# Substitutions in a minibinder against a Panagrolaimus BTB domain-containing protein

Target, a BTB domain-containing protein from Panagrolaimus (possibly a single domain): MILAARSSVFLTMFKSEVKEDKIEITDFPYEVVKVGIMRCYGINEPYNLTMENNMLLLQFFEKYNMQMFKNELEIYLIGQISVLNVCDIVNTSLKAKSPKLKHYCAEYLLNCMRNSTPVPNYVSLDNDFAIQLLGKSLGARPNT

Starting binder, the initial baseline: QQEIKSYKEIFERLAQNPMAFFLLKKLLKRLKEKKIDVFKDLIEDLASADSPEDFRNRLKNNYKDFSKEKLEALFIAIRDFSEEYQ

A model of the two together, with the target as the first chain:
């Protein structure tokens, strides 16, 4: 029952009329699922996964409503933001429904625009996010 | 007026940054697709720019007497449209 205590999705599964045997998780790589489950049992692992897998892990924590671990991974990912990965982290923040991570990525990108810092993958930005970012970059309306 | 120069400077600064220019092109295309008639000729001209330099040239050379009202309205349209996605 440790999964049900740490995940409201797993709690719902255990409360529902379900033939139990196993819970199959097939939409994430094994390494992501392993780390996700091990966190529920209190087994500490540093975030040694690839950046790609850490982004998938954030989505895993969102899917299974593991908010405490999601919050911890968000803090880690905020610290990892760079010009090389910020656009990928933006797209992950949208998939994982992480307004906090989205906000820090937006501020990072606004600083890049203000300082003319190149961001190689800017063409990959989500369209709606890109429009929001441009609006924020305009600043205050000049007085007439 | 000072405010006219400020609006031109904002758009010229945006056009100098490749990322900002890309974002602006995306937004201008969305404004064009929504058939927002306010400043239709301006939106179509700027959306046709092939590069940040072409965009700057359209602002500088083809719009030397670009009115404050048009620049201000474009600024407001971009900001208001972008706020719909918050």
């Amino acid at each position: 029952m440790i999964l049900a205590a740490r995940s409201s999705v797993f709690l719902t599964m255990f409360k529902s009329e379900v033939k139990e045997d196993k819970i199959e998780i097939t939409d994430f790589p094994y390494e992501v699922v392993k780390v996700g489950i091990m966190r529920c049992y209190g087994i500490n692992e540093p975030y040694n996964l690839t950046m790609e897998n850490n982004m998938l892990l954030l989505q895993f924590f969102e899917k299974y409503n593991m908010q405490m671990f999601k919050n911890e991974l968000e803090i880690y990912l905020i610290g990892q933001i760079s010009v090389l990965n910020v656009c990928d982290i933006v797209n992950t923040s949208l998939k994982a429904k992480s307004p906090k991570l989205k906000h820090y990525c937006a501020e990072y990108l606004l600083n890049c625009m203000r300082n003319s810092t190149p961001v190689p993958n800017y063409v990959s930005l989500d369209n709606d996010f890109a429009i929001q970012l441009l609006g924020k970059s305009l600043g205050a309306r000049p007085n007439t | 007026q000072q405010e006219i120069k400020s609006y031109k400077e904002i758009f010229e600064r945006l056009a100098q940054n490749p990322m900002a220019f890309f974002l602006l092109k995306k937004l201008l295309k969305r404004l064009k697709e929504k058939k927002i008639d306010v400043f239709k000729d301006l939106i179509e001209d700027l959306a046709s720019a092939d590069s940040p330099e072409d965009f700057r040239n359209r602002l500088k050379n083809n719009y030397k007497d670009f009115s404050k009202e048009k620049l201000e309205a474009l600024f407001i349209a971009i900001r208001d449209f972008s706020e719909e996605y918050q």

Nothing was measured in a lab; every structure and every effect on binding here is a computational prediction.

## Ser82→Asn

Ser82, in binder helix 5, rested against target Ile131. Replacing it with Asn was predicted to impair binding, and the baseline was kept. The mutant could not be placed reliably on the target. The larger amide may have fitted poorly beside the hydrophobic isoleucine.

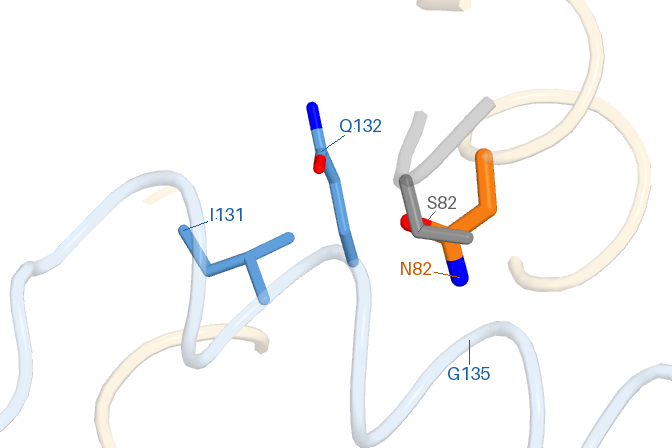
Ser82→Asn with target Ile131, Gln132 and Gly135, showing the old side chain in gray, the new one in orange and target residues in blue. In every panel, a dashed line is a polar contact in that particular model; some don't hold up in repeat predictions, and the text doesn't count them.

## Glu72→Asn

Binder Glu72, also in helix 5, formed a salt bridge with Arg141 in a target loop. Asn here was predicted to impair binding and was dropped. No dependable complex emerged, plausibly because a shorter, neutral side chain could not pair with the arginine's charge.

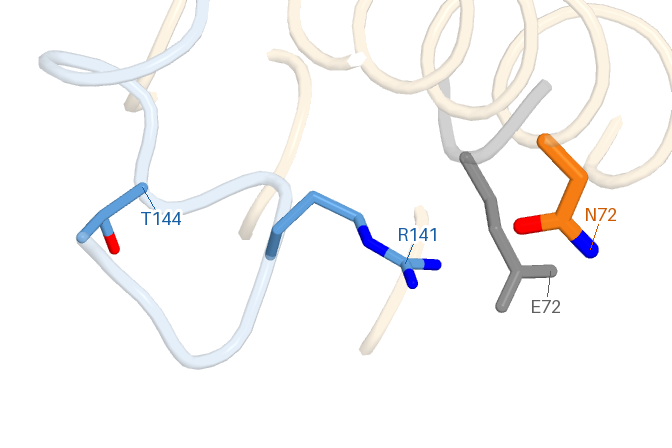
Glu72→Asn with target Arg141 and Thr144.

## Leu23→Ala + Lys26→Phe

In binder helix 2, Leu23 touched target Met113, Ala130, Leu133 and Leu134, while Lys26 hydrogen-bonded to target Asn127. The pair was predicted to improve binding and became the baseline.

Ala23 kept target Ala130 and Leu134. Phe26 lost the hydrogen bond but lay against target Asn127 and Ile131. Binder Phe22 gained target Ala130, and binder Met19 traded target Val119 for Leu125. Less bulk at 23 may have let the helix settle differently, though neither substitution was tested alone.

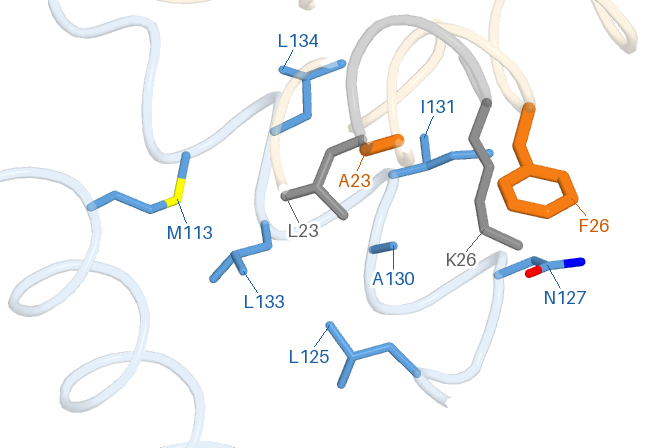
Leu23→Ala + Lys26→Phe with target Met113, Asn127, Ala130, Ile131 and Leu134.

## Ser82→Gly

Binder Ser82 had originally leaned on target Ile131. Removing its side chain was predicted to improve binding, so Gly82 joined the baseline.

The glycine only grazed target Gln132, Gly135 and Lys136, but binder Phe81 regained target Ile131, and binder Met19 reached target Val119 and Leu133. Together with the Asn result, this suggested a tight spot where less bulk allowed better seating.

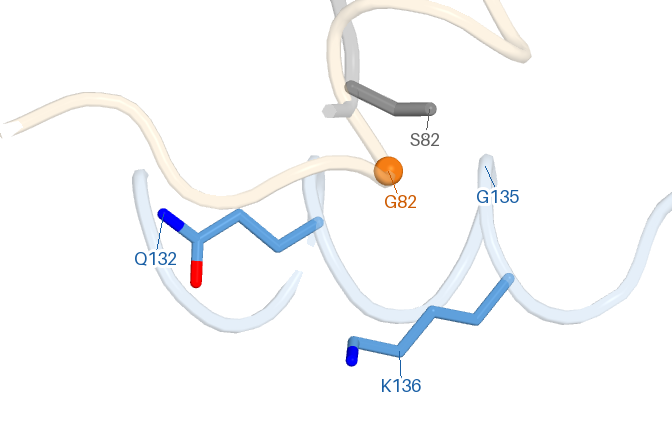
Ser82→Gly with target Gln132, Gly135 and Lys136, the old binder overlaid on the new pose.

## Tyr7→Ile

Tyr7, in binder helix 1, lay against target Pro142. With Ile, binding was predicted to be greatly impaired, and Tyr7 stayed. The mutant had no trustworthy pose. Aromatic rings stack well on proline, and a branched aliphatic side chain probably could not supply that flat face.

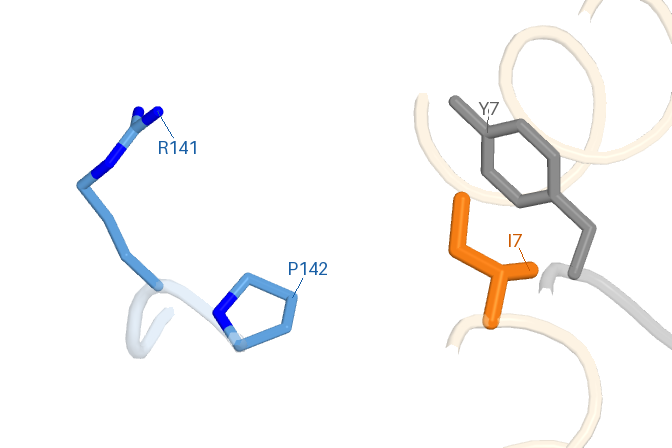
Tyr7→Ile with target Arg141 and Pro142.

## Tyr7→Arg + Glu84→Lys

Binder Tyr7 covered target Pro142, whereas binder Glu84 had no stable partner on the target. This mutant was predicted to impair binding severely and was set aside, its placement uncertain. Losing the ring and adding positive charge near target Arg141 could explain this, but the charge reversal at 84 may have contributed.

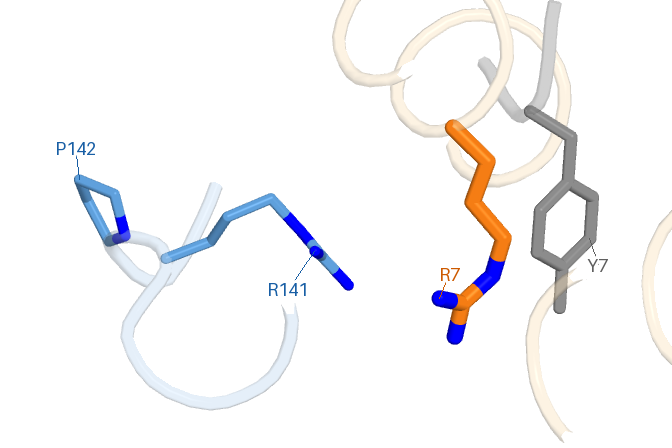
Tyr7→Arg with target Arg141 and Pro142.

## Phe22→Tyr + Gly82→Tyr

Binder Phe22 sat against target Tyr122 and Val123, and binder Gly82 skimmed target Gln132, Gly135 and Lys136. The two tyrosines were predicted to impair binding sharply, leaving the baseline unchanged. No reliable arrangement was found. A ring at 82 would fit the earlier signs of crowding, although the added hydroxyl at 22 could not be excluded.

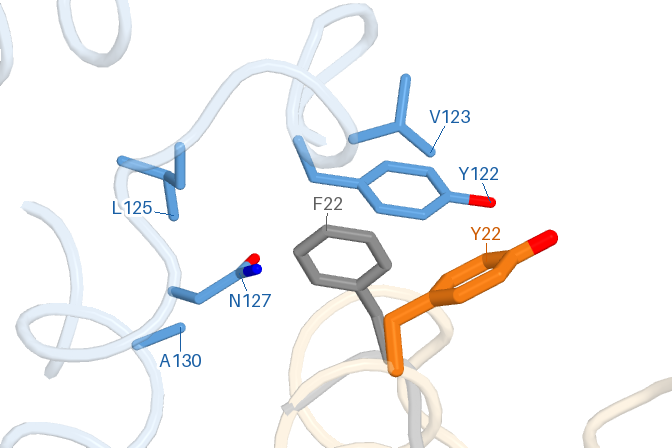
Phe22→Tyr with target Tyr122, Val123, Leu125, Asn127 and Ala130.

## Met19→Asp + Glu72→Trp

Binder Met19 reached into a hydrophobic patch of target Leu109, Met113, Val119, Tyr122, Leu125 and Leu133. Binder Glu72 paired with target Arg141. The substitutions were predicted to impair binding heavily and were discarded.

The binder's position was unresolved. Either change could have been responsible, since Asp would bring a charge into a nonpolar patch and Trp could not form the salt bridge.

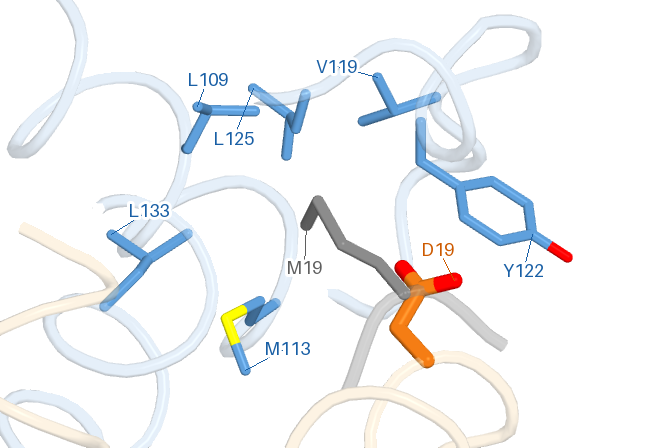
Met19→Asp with target Leu109, Met113, Val119 and Tyr122, the mutant overlaid on the earlier design's pose.

## Tyr7→Pro + Phe26→Lys

Binder Tyr7 met target Pro142, and binder Phe26 met target Asn127 and Ile131. Binding was predicted to be strongly impaired in this mutant, which was not kept.

Lys26 preserved the phenylalanine's contacts, but Pro7 made no lasting contact. Binder Ser6 and Ile10 also lost target Pro142, and binder Glu3 lost target Asn143. This pointed toward the proline, which removed the ring and may have distorted helix 1.

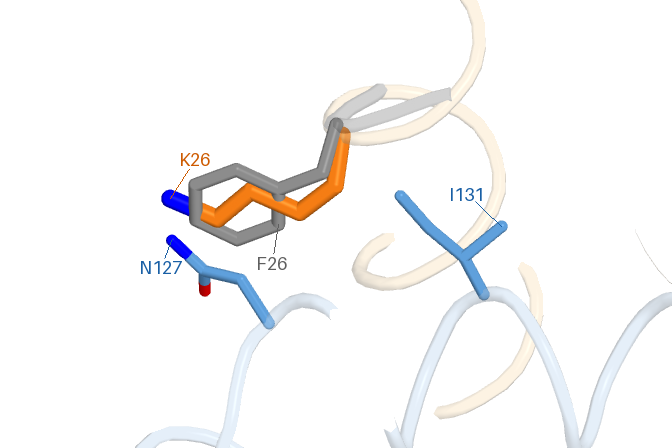
Phe26→Lys with target Asn127 and Ile131.

## Phe26→Lys + Leu27→Ala

Binder Phe26 and Leu27 both touched target Ile131, with Phe26 also on target Asn127. This combination was predicted to improve binding and became the new baseline.

Lys26 and Ala27 held the same partners. In helix 5, binder Arg79 gained contact with target Leu138 and a hydrogen bond to the backbone of target Gly139, while binder Met19 lost target Leu133. Trimming side chains around target Ile131 may have let the binder shift, but the credit could not be divided.

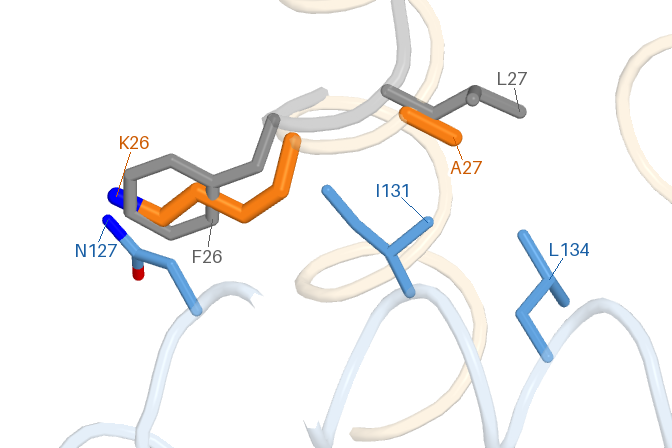
Phe26→Lys + Leu27→Ala with target Asn127, Ile131 and Leu134.

## Arg30→Leu + Tyr85→Leu

Arg30, in binder helix 2, made a salt bridge with target Asp128 and touched target Ile131. Tyr85, in the binder's tail, touched target Gln132. The two leucines were predicted to leave binding about the same and were not adopted.

Leu30 kept only target Ile131. Leu85 spread over target Ala106, Phe129, Gln132, Leu133 and Lys136, and binder Glu84 gained target Gln132. The new packing may have offset the lost salt bridge, or neither mattered much.

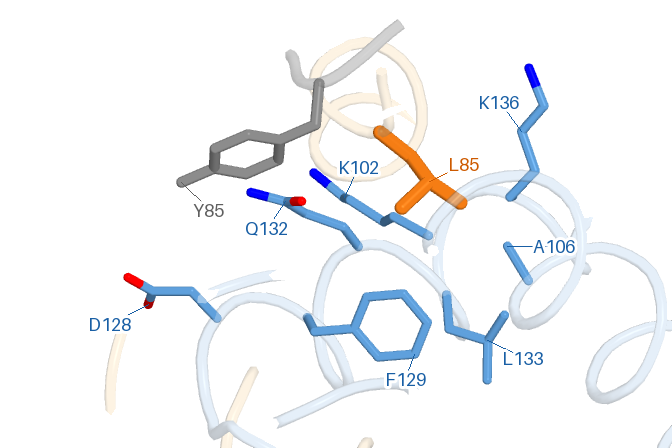
Tyr85→Leu with target Ala106, Phe129, Gln132, Leu133 and Lys136.

## Lys35→Gly + Glu53→Ala

Neither Lys35, in a binder loop, nor Glu53, in binder helix 4, had a persistent target contact. Predicted binding was essentially unchanged, and the baseline stood. The new residues also stayed clear of the target, which likely explained the indifference.

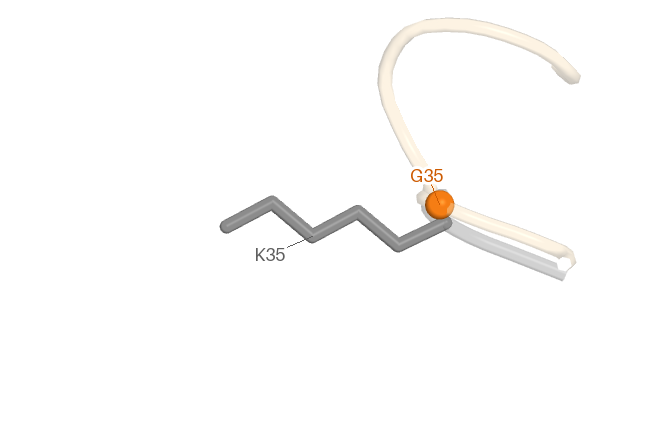
Lys35→Gly, with no target residue near enough to draw.

## Met19→Leu + Arg30→Leu

Binder Met19 contacted target Leu109, Met113, Val119 and Tyr122, and binder Arg30 engaged target Asp128 and Ile131. No appreciable change in binding was predicted, so neither substitution was carried forward.

Leu19 retained target Met113 and Tyr122, and Leu30 retained target Ile131. A shorter hydrophobic side chain seemed adequate at 19, and a second neutral result without the Asp128 salt bridge suggested that it was dispensable.

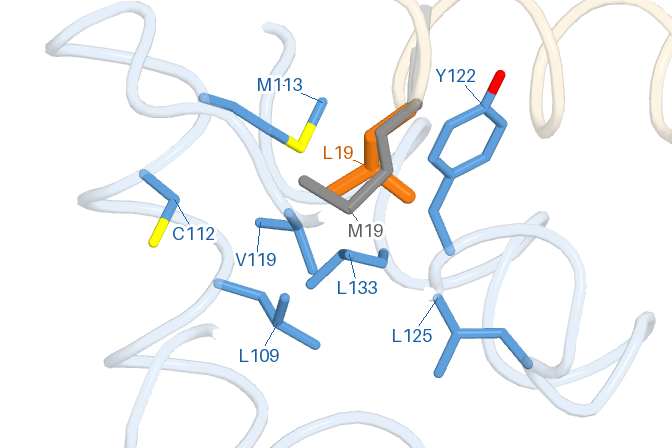
Met19→Leu with target Leu109, Met113, Val119 and Tyr122.

## Met19→Leu + Phe81→Tyr

Binder Met19 occupied the patch around target Met113, while binder Phe81 lay on target Ile131. The mutant was predicted to bind about as well as the baseline, which was retained. Leu19 again touched target Met113 and Tyr122. Tyr81 kept target Ile131, presumably because the ring was preserved.

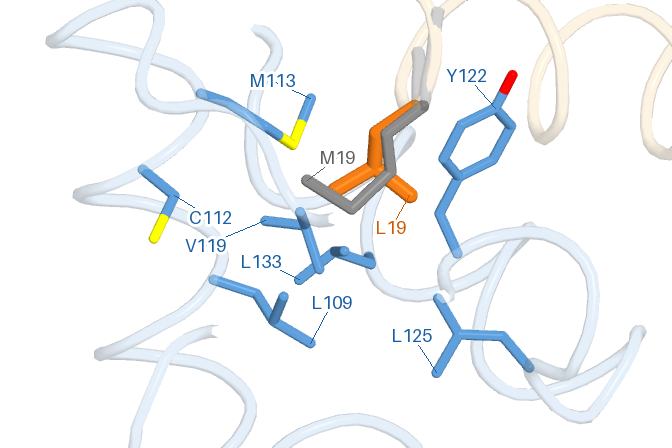
Met19→Leu with target Met113, Tyr122 and their neighbours Leu109 and Val119.

## Ala23→Ile + Phe75→Met

Binder Ala23 faced target Ala130 and Leu134, and Phe75, in binder helix 5, spanned target Leu138 and Arg141. These substitutions were predicted to impair binding substantially and were rejected.

Ile23 kept the alanine's partners, and binder Lys26 gained a hydrogen bond to target Asn127. However, Met75 held only target Leu138, binder Glu72 and Ile76 lost their packing against target Arg141, and binder Tyr7 lost target Pro142. The Phe75 ring may have supported that loop, or extra bulk at 23 may have tilted the binder away.

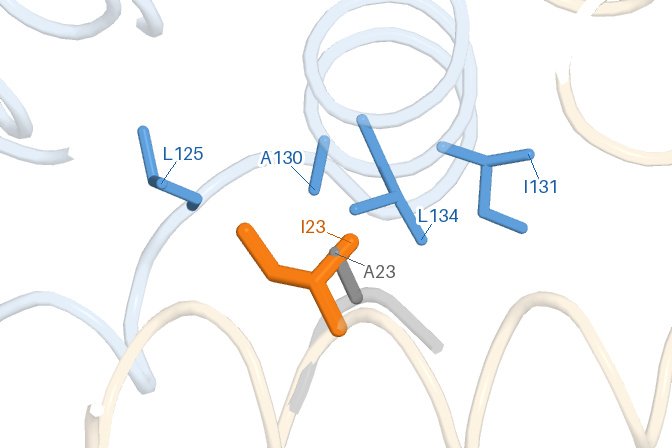
Ala23→Ile with target Leu125, Ala130, Ile131 and Leu134.

## Ile78→Tyr + Tyr85→Trp

Ile78, in binder helix 5, nestled against target Leu134 and Leu138, and binder Tyr85 touched target Gln132. The pair was predicted to impair binding by a wide margin and was not retained.

Trp85 reached target Lys102, Ala106, Phe129, Gln132, Leu133 and Lys136. Yet Tyr78, Leu14 and Arg79 of the binder all lost target Leu138, and the hydrogen bond to target Gly139 disappeared. The larger residues may have displaced that loop, with Tyr78 the nearer suspect.

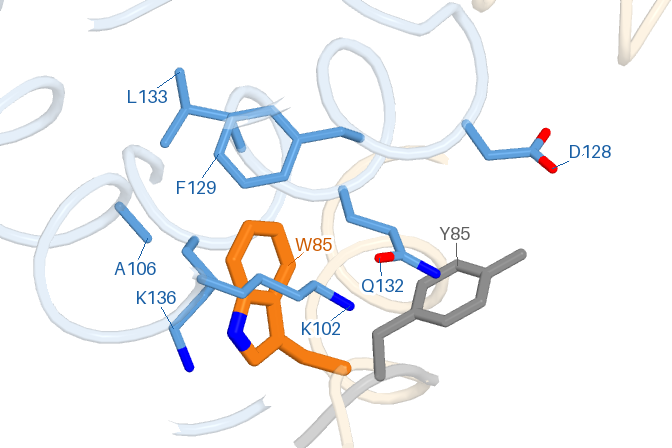
Tyr85→Trp with target Lys102, Ala106, Phe129, Gln132, Leu133 and Lys136.

## The resulting design

The best design carried Leu23→Ala + Leu27→Ala + Ser82→Gly, with position 26 back at Lys. It was predicted to bind far better than the start, with a confidently modelled interface.

Final binder: QQEIKSYKEIFERLAQNPMAFFALKKALKRLKEKKIDVFKDLIEDLASADSPEDFRNRLKNNYKDFSKEKLEALFIAIRDFGEEYQ

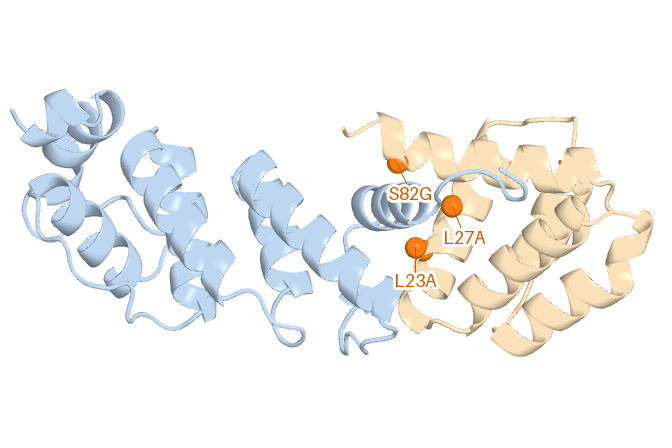
The final complex, with the target in pale blue, the binder in pale orange and side chains that differ from the start as orange spheres.

## What this target wants from a binder

The predictions favored small side chains facing the target helix from Ala130 to Gly135: Gly at binder position 82 and, on evidence from paired substitutions, Ala at 23 and 27. Around them, hydrophobic residues carried the interface. These were Met or Leu at 19 on target Met113 and Tyr122, Phe22 on target Tyr122 and Val123, Leu14 and Ile78 on target Leu134 and Leu138, and Phe or Tyr at 81 on target Ile131.

At the target loop from Leu138 to Pro142, the predictions favored binder Tyr7 on Pro142 and binder Glu72 paired with Arg141, with Phe75 and Arg79 as likely supports. Binder positions 30, 35 and 53 appeared tolerant, and broader contact from 85 brought no evident gain. They argued against bulk at 82, a nonaromatic residue at 7 and loss of the charge at 72, and less conclusively against a charge at 19 or larger residues at 23 and 78.